The binder covers a largely polar surface of a Cro-like protein: a helical patch carrying both acidic and basic side chains, the loop that follows it, and nearby parts of both ends of the chain. The binder is an antibody Fv.

Target sequence: MQLLLYEARKKAGYTQKDIADKLGISETAYRQKELDQYEFKLTEMFKIADILDKDIGDIFTRKTSRKVE

Starting design: VH: EVQLVQSGAEVKKPGASVKVSCKASGYTFTGYGMHWVRQAPGQGLEWIGYINPNLGRTTYRRKFQGRVTMTADTSTSTVYMELSSLRSEDTAVYYCARLPTEGDGPGLGYWGQGTLVTVSS VL: DVQVTQSPSSLSASVGDRVTITCRSSQSLQDDDGDNLLSWYLHKPGKAPQLLIYEASKRASGVPDRFSGSGSGTDFTLTISSLQPEDFATYYCQQFYDNLYTFGQGTKVEIK

Predicted starting complex, target first:
Amino acid sequence: MQLLLYEARKKAGYTQKDIADKLGISETAYRQKELDQYEFKLTEMFKIADILDKDIGDIFTRKTSRKVE
Amino acid sequence: EVQLVQSGAEVKKPGASVKVSCKASGYTFTGYGMHWVRQAPGQGLEWIGYINPNLGRTTYRRKFQGRVTMTADTSTSTVYMELSSLRSEDTAVYYCARLPTEGDGPGLGYWGQGTLVTVSS
Amino acid sequence: DVQVTQSPSSLSASVGDRVTITCRSSQSLQDDDGDNLLSWYLHKPGKAPQLLIYEASKRASGVPDRFSGSGSGTDFTLTISSLQPEDFATYYCQQFYDNLYTFGQGTKVEIK
């Protein structure tokens, strides 16, 4: 899971559908990228950073490990 | 032309570990998550977890947490699944599987041939 | 955790029969777009599973049109309109609404 993205999205009050609509992709496509099933395109990452008013480095990280809950 | 080729059958004793490989070809390896699914004799399909091979991030079913480790080697386009502290109930055929190309739906569309792991005393 | 349960566990049928298999989820699998996050698979001994249906009702590439999926929310159905000899197999539903790809227990379709 893109954990920093998930947290920033939730804090901003957006659903996965809200972000997906702004990117022009299906909610399923967005969900699977947020879950690390597919990679975000660079253009999508820039758009998400703008939507969330964050720097890319505050949202997307290469080293975030998902922990079991 | 997507192909997932798995390592050969293994026979193990209880308490040992097994490491199954899945070599991918015909696509950009780092672009897709790799899933592992098993079927014990007389049982249904059981999802184990997945790895993002670009990021090394993993998600495991709670049942396997602490016993399963998935890794990826991008230089060889190979995913590994290691299961430790083996028990007789871990006897199963283990499959690697990949999601379809983005936009073609979210099911597990590509599968390896399976690897039989037999755990016997 | 989302659980999915299939019915029946097994059935006997003849070539040409219409076969119906059901899958019930412990919670709704419908996302905010209205898509149902459920897939159907076919599995024969000695072969890898084959994706038949994704998003409850969409046929995967190369899947014959005798296979159809329906349902929404918690109740889903796989229908084989005219059973062929190659369709004797075990069928699985599988949800991906949560981050866990949970399979049903399977439905074995046997020759009568």

Binder residues are always marked heavy or light, and numbering runs sequentially along each chain, not by an antibody scheme. All structures and binding outcomes here come from computation, and none has been measured.

At the start, the heavy chain surrounds target Asp36, Gln37, Tyr38 and Glu39, while light loop CDR-L1 faces target Lys17, Glu27 and Thr28. Each step changes the incumbent, the best design so far, and is compared with it. Substitutions come in pairs, so each outcome belongs to both.

## Step 1: Heavy 99, light 99

What happens on changing heavy leucine 99 to isoleucine and light asparagine 99 to tryptophan?

Prediction: The variant ranks far lower, and the starting design stays. Heavy Leu99 in CDR-H3 rests against target Gln37 and Tyr38, and light Asn99 in CDR-L3 against target Leu35. The variant cannot be placed reliably, so crowding by the new shapes is only a possibility.

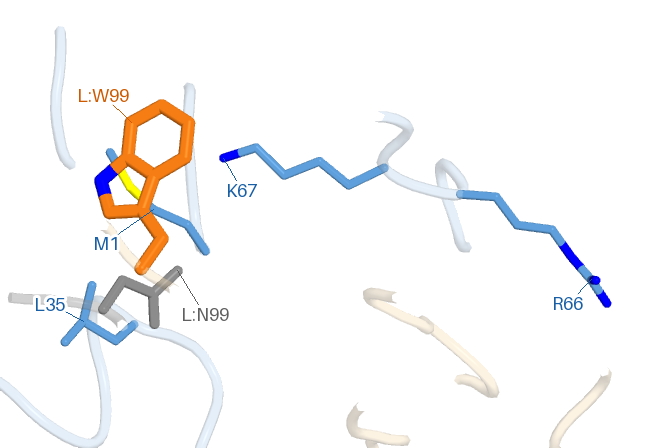
Light asparagine 99 to tryptophan, with the old side chain gray, the new one orange, and target residues including Met1 and Leu35 blue. Each close-up shows one of several predicted models, with close polar atoms joined by dashes; only those that persist from model to model count as bonds in the text.

## Step 2: Heavy 101, light 31

What follows from heavy threonine 101 to aspartate with light aspartate 31 to serine?

Prediction: Predicted affinity increases, and both substitutions are kept. Light Asp31 hydrogen-bonds to target Thr28 but presses against the similarly charged target Glu27. Serine only grazes target Glu27 and Arg31, plausibly easing repulsion. Heavy 101 has little contact with target Tyr38 in either form. Elsewhere, the light Tyr97 backbone gains a hydrogen bond to target Arg31, and light Tyr101 settles against target Gln37.

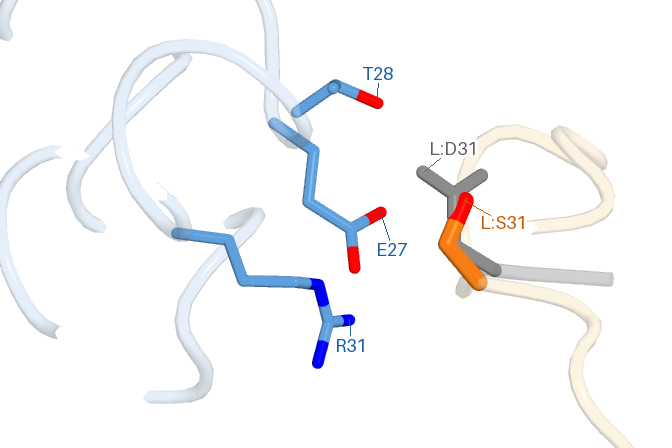
Light aspartate 31 to serine, with target Glu27, Thr28 and Arg31.

## Step 3: Heavy 102, light 32

How does the design respond to heavy glutamate 102 to aspartate and light aspartate 32 to leucine?

Prediction: It scores far below the incumbent and is dropped. Heavy Glu102 forms a salt bridge with target Lys33 and lies against target Tyr38. Light Asp32 contacts target Lys17 and bonds through its backbone to target Glu27. No dependable structure emerges, but the shorter acid may lack reach, and leucine may suit charged neighbours poorly.

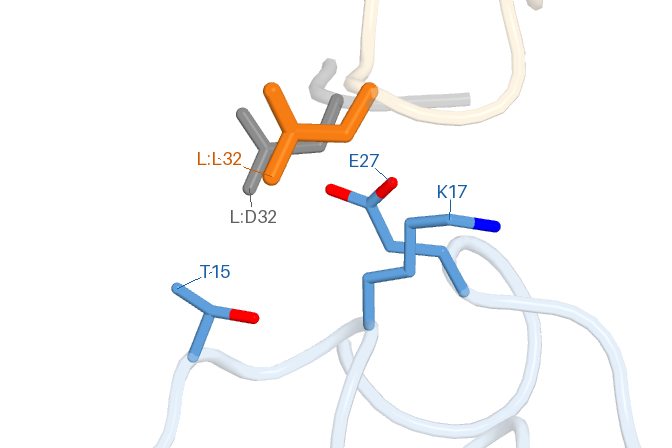
Light aspartate 32 to leucine, with target Thr15, Lys17 and Glu27.

## Step 4: Light 31 and 99

What about light serine 31 to tyrosine with light asparagine 99 to histidine?

Prediction: The pair is predicted to bind much worse and is discarded. Rings replace small polar groups beside target Glu27 and Arg31, and beside target Leu35. They may not fit, though the modelled complex is too uncertain to tell.

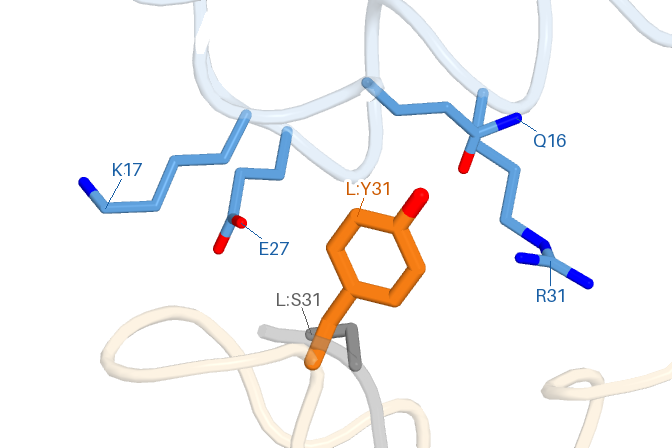
Light serine 31 to tyrosine, with target Gln16, Lys17, Glu27 and Arg31.

## Step 5: Heavy 33 and 99

Where do heavy glycine 33 to alanine and heavy leucine 99 to proline leave the design?

Prediction: It ranks higher and becomes the incumbent. Heavy Ala33 in CDR-H1 keeps the backbone hydrogen bond with target Gln37 and adds packing there. Proline retains target Tyr38 but gives up leucine's contacts with target Gln32 and Gln37. Light Tyr101 now hydrogen-bonds to target Gln37 instead of packing there, and releases target Gln32. Adding a methyl while trimming a neighbour may cradle target Gln37 better.

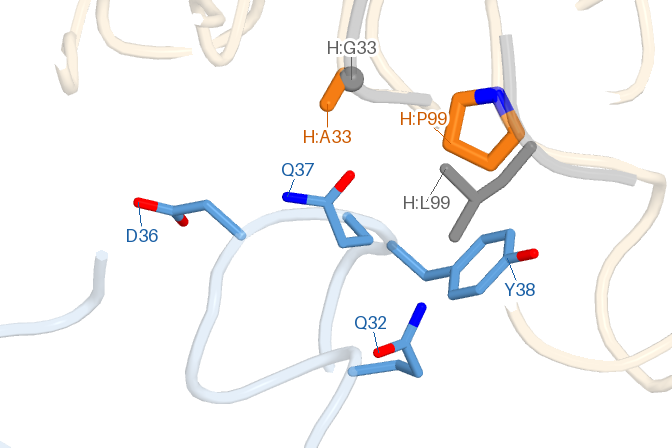
Heavy leucine 99 to proline and heavy glycine 33 to alanine, with target Gln32, Gln37 and Tyr38.

## Step 6: Heavy 32, light 97

What is the effect of heavy tyrosine 32 to valine and light tyrosine 97 to phenylalanine?

Prediction: Predicted affinity decreases, so neither is kept. Valine still meets target Tyr38, but light 97 loses its backbone bond to target Arg31. The binder shifts, gaining bonds to target Glu39 while losing contacts with target Lys17, Thr28 and Leu35. One or both tyrosines may help set its orientation.

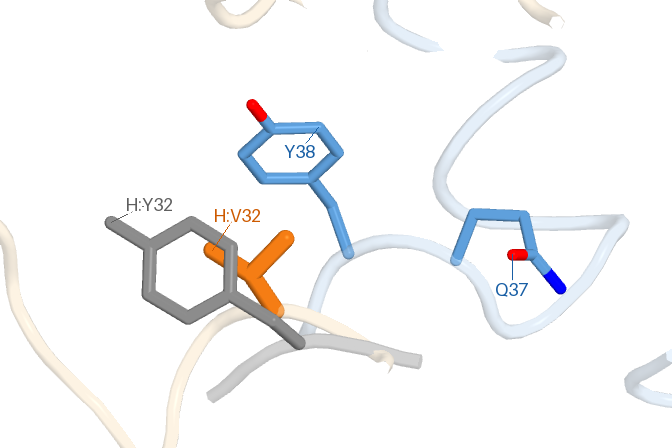
Heavy tyrosine 32 to valine, with target Gln37 and Tyr38.

## Step 7: Light 31 and 96

How do light serine 31 to arginine and light phenylalanine 96 to aspartate fare?

Prediction: They score below the incumbent, which stays. Light Ser31 by now hydrogen-bonds to target Glu27. Arginine makes a salt bridge there and bonds to target Gln16, but approaches the positive target Arg31. Light Asp96 pairs with that target arginine, which phenylalanine only brushes. Meanwhile, light Asp33 loses its salt bridge to target Lys17. That loss, repulsion and the cost of burying charges may outweigh the gains.

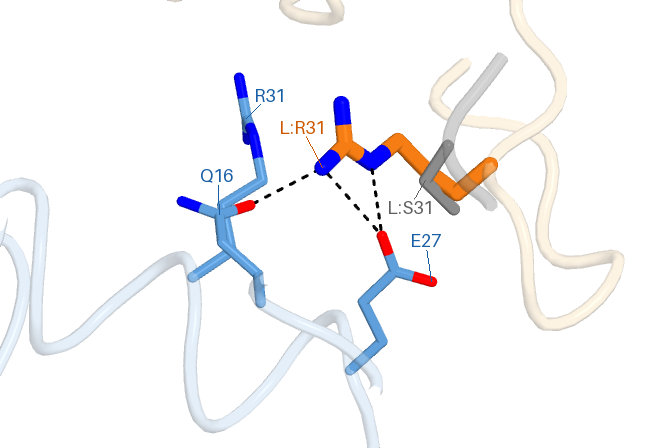
Light serine 31 to arginine, with target Gln16, Glu27 and Arg31.

## Step 8: Heavy 54, light 33

What comes of heavy asparagine 54 to tyrosine and light aspartate 33 to tyrosine?

Prediction: Predicted affinity is far lower, and the incumbent holds. Heavy Asn54 in CDR-H2 hydrogen-bonds to target Glu39. Light Asp33 pairs with target Lys17 and shares backbone-mediated bonds with target Glu27. The new contacts are uncertain, but tyrosine cannot supply aspartate's charge.

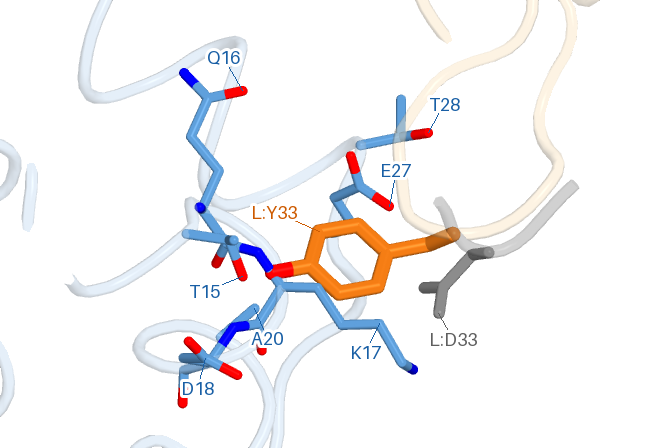
Light aspartate 33 to tyrosine, laid onto the earlier pose, with target Lys17, Glu27 and Thr28.

## Step 9: Heavy 31, light 31

What results from heavy glycine 31 to alanine with light serine 31 to tryptophan?

Prediction: The variant ranks much lower and is set aside. Heavy 31, previously marginal, gains a backbone bond with target Glu39. Tryptophan trades serine's bond to target Glu27 for contacts with target Tyr6, Gln16 and Arg31. Light Asp32 leaves target Lys17 and Glu27 for target Arg9 and Lys10. The bulky ring seems to displace CDR-L1, at a cost the new contacts do not repay.

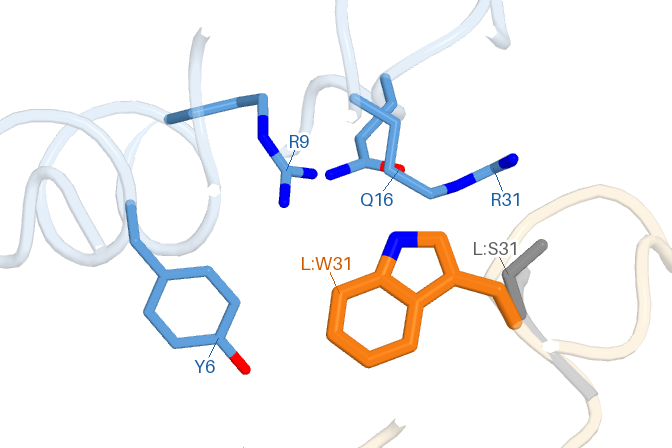
Light serine 31 to tryptophan, with the old binder laid onto the new pose beside target Tyr6, Gln16 and Arg31.

## Step 10: Heavy 55 and 102

What do heavy leucine 55 to isoleucine and heavy glutamate 102 to aspartate do together?

Prediction: The design is predicted to bind far worse and is not retained. It adopts a different pose: heavy 55 moves from target Arg62 to target Tyr14 and Asp18, and heavy 102 leaves target Lys33 and Tyr38 to pair with target Lys54. Alongside step 3, this suggests that glutamate's length matters.

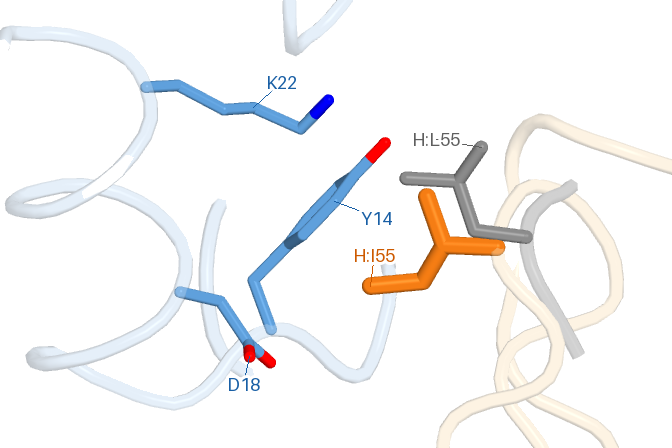
Heavy leucine 55 to isoleucine, with the old binder laid onto the new pose beside target Tyr14 and Asp18.

## Step 11: Heavy 52 and 99

How does heavy asparagine 52 to tyrosine, with heavy proline 99 to leucine, compare?

Prediction: It ranks lower, leaving the incumbent in place. Tyrosine keeps the packing against target Asp36 but loses asparagine's hydrogen bonds to target Asp36 and Glu39. Heavy Asn54 also lets go of target Glu39. Leucine regains contact with target Gln37, apparently without making up for the lost bonds.

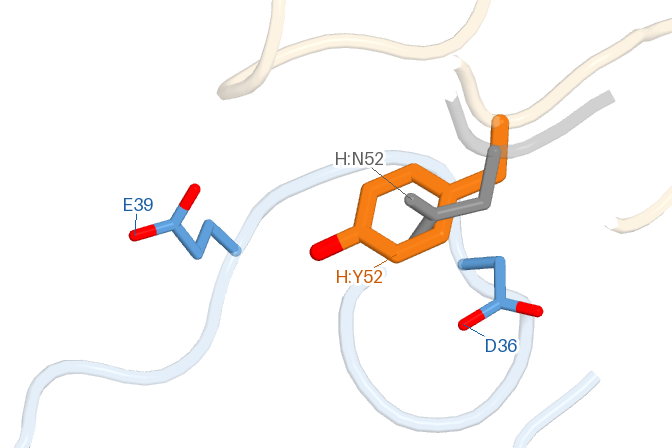
Heavy asparagine 52 to tyrosine, with target Asp36 and Glu39.

## Step 12: Heavy 33 and 57

What happens with heavy alanine 33 to asparagine and heavy arginine 57 to leucine?

Prediction: Predicted affinity decreases sharply, and both are dropped. Heavy Ala33 fits against target Gln37, while heavy Arg57 forms a salt bridge with target Asp36 and reaches target Thr61 and Thr64. No trustworthy pose results. Leucine removes the charge, and asparagine may overfill a tight space.

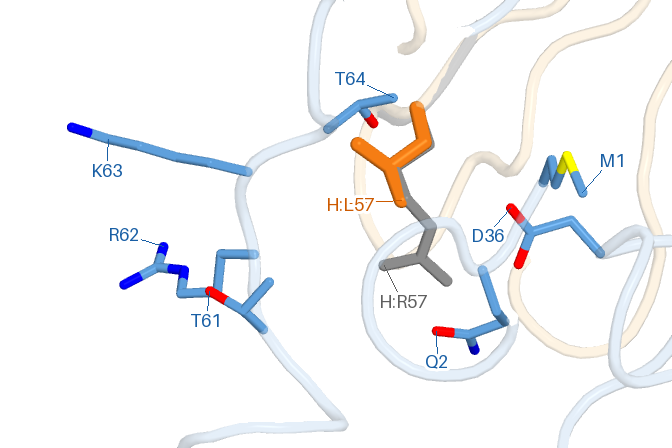
Heavy arginine 57 to leucine, laid onto the earlier pose, with target Asp36, Thr61 and Thr64.

## Step 13: Heavy 52 and 100

Where does heavy asparagine 52 to threonine, with heavy proline 100 to glutamate, rank?

Prediction: It scores far below the incumbent and goes no further. Threonine touches target Asp36 but, like tyrosine, lacks the hydrogen bonds to target Asp36 and Glu39. Heavy Glu100 preserves the backbone bond to target Tyr38. The missing bonds, or extra negative charge near an acidic loop, could be responsible.

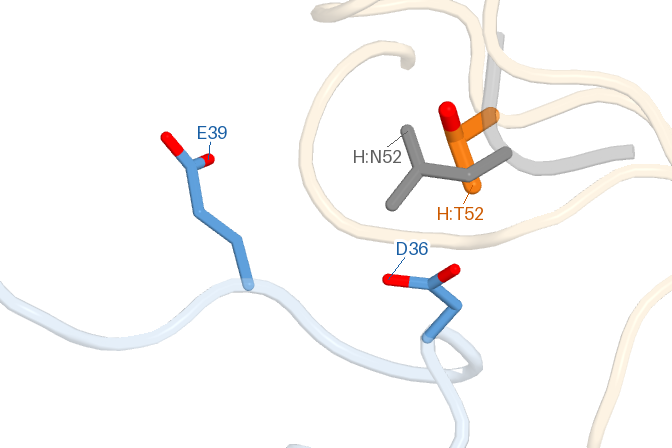
Heavy asparagine 52 to threonine, with target Asp36 and Glu39.

## Step 14: Heavy 100, light 96

What follows from heavy proline 100 to methionine and light phenylalanine 96 to leucine?

Prediction: The variant is predicted to bind better and takes over as incumbent. Methionine keeps the backbone bond to target Tyr38, and leucine, like phenylalanine, only skims the target. Elsewhere, heavy Asn52 gains a bond to the backbone of target Asp36, light Tyr97 packs against target Arg31, and light Tyr101 against target Gln37, while light Asn99 leaves target Leu35. The substituted residues' own contacts explain little, so the benefit may be indirect.

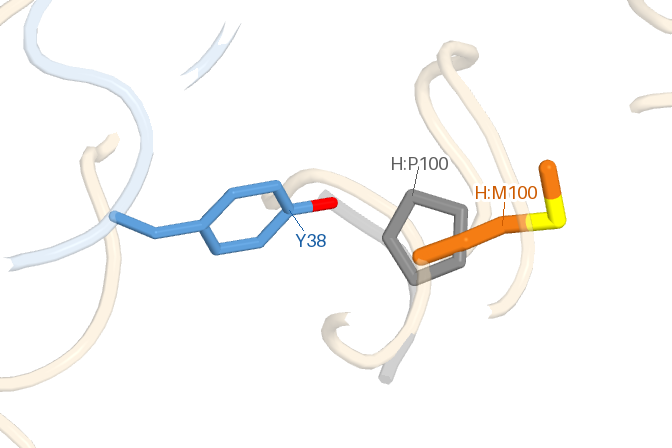
Heavy proline 100 to methionine, with target Tyr38.

## Step 15: Heavy 31, light 33

How do heavy glycine 31 to leucine and light aspartate 33 to tryptophan fare?

Prediction: Predicted affinity is much lower, so the incumbent stands. Heavy Gly31 lies at the edge of the target's central loop, and light Asp33 engages target Lys17 and Glu27. The variant's placement is unresolved, but as in step 8, losing the salt bridge to an aromatic ring is a plausible cause.

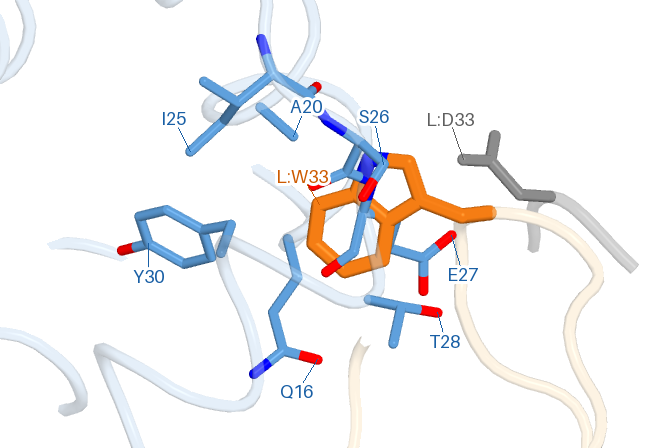
Light aspartate 33 to tryptophan, laid onto the earlier pose, with target Gln16, Glu27 and Tyr30.

## Step 16: Heavy 32, light 101

What about heavy tyrosine 32 to tryptophan with light tyrosine 101 to lysine?

Prediction: The pair ranks far lower and is rejected. Heavy Tyr32 leans on target Tyr38, and light Tyr101 both packs against and hydrogen-bonds to target Gln37. With no reliable structure, one can only suppose that a larger ring or a flexible, charged chain upsets this fit.

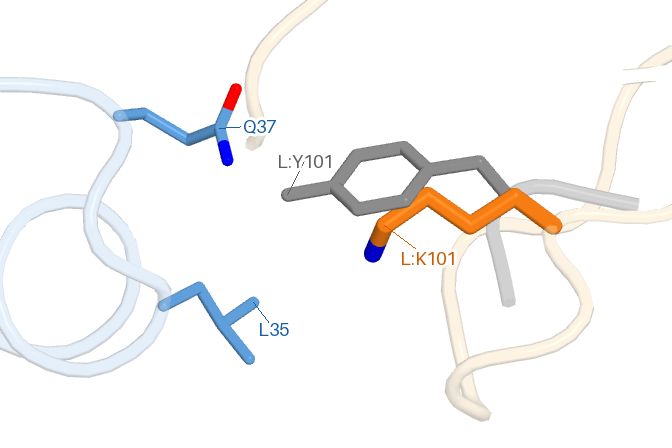
Light tyrosine 101 to lysine, laid onto the earlier pose, with target Leu35 and Gln37.

## Step 17: Light 32 and 96

What is the effect of light aspartate 32 to leucine and light leucine 96 to isoleucine?

Prediction: The design scores far below the incumbent and is not kept. Light Asp32 contacts target Lys17 and Glu27, whereas light Leu96 scarcely reaches target Arg31 and Leu35. The new contacts cannot be read with confidence. The echo of step 3 points toward light 32 without isolating it.

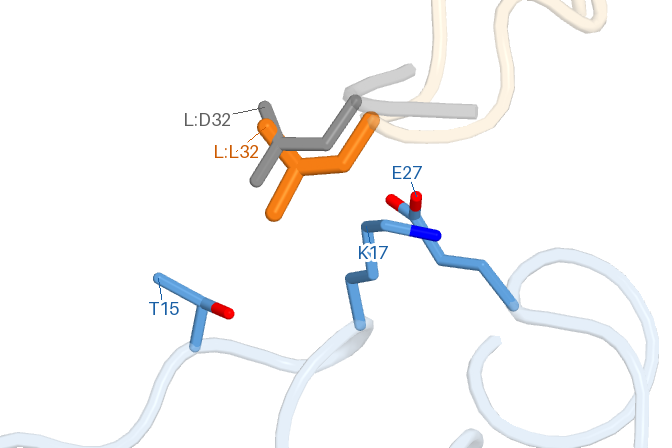
Light aspartate 32 to leucine, laid onto the earlier pose, with target Thr15, Lys17 and Glu27.

## What the predictions favor

The best design comes from step 14 and is predicted to bind far better than the start. It carries the substitutions of steps 2, 5 and 14: heavy Ala33, Pro99, Met100 and Asp101, and light Ser31 and Leu96.

Final design: VH: EVQLVQSGAEVKKPGASVKVSCKASGYTFTGYAMHWVRQAPGQGLEWIGYINPNLGRTTYRRKFQGRVTMTADTSTSTVYMELSSLRSEDTAVYYCARPMDEGDGPGLGYWGQGTLVTVSS VL: DVQVTQSPSSLSASVGDRVTITCRSSQSLQSDDGDNLLSWYLHKPGKAPQLLIYEASKRASGVPDRFSGSGSGTDFTLTISSLQPEDFATYYCQQLYDNLYTFGQGTKVEIK

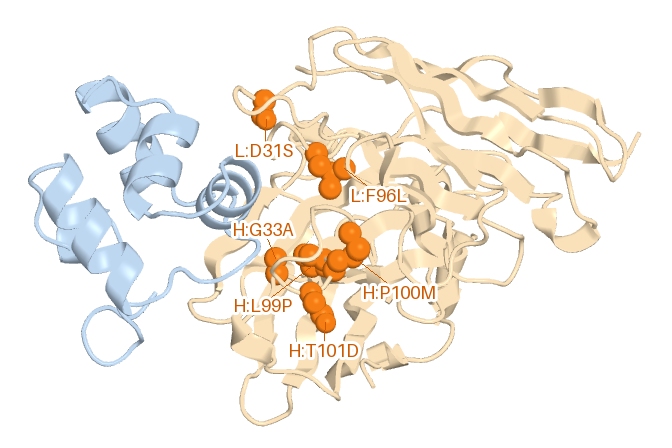
The final complex, with the target pale blue, the binder pale orange, and side chains that differ from the start as orange spheres.

The predictions favor a close fit around target Gln37 and Tyr38. The glutamine is held by a small heavy Ala33 and by hydrogen bonds from heavy His35 and light Tyr101. The tyrosine meets the rings of heavy Tyr32 and Pro99 and the backbone of heavy 100.

Around this centre, they favor polar partners of suitable reach: amides at heavy 52 and 54 for the target's acidic loop, arginine at heavy 57 for target Asp36, and glutamate at heavy 102 for target Lys33. On the helical patch, they favor aspartates at light 32 and 33 beside target Lys17, a small neutral residue at light 31 near target Glu27, and light Tyr97 against target Arg31.

Although paired substitutions leave individual effects uncertain, the predictions argue against bulky residues at light 31 to 33, shortening heavy Glu102, and giving up the hydrogen bonds of heavy Asn52. They also disfavor new contacts that come at the price of pulling CDR-L1 away from target Lys17.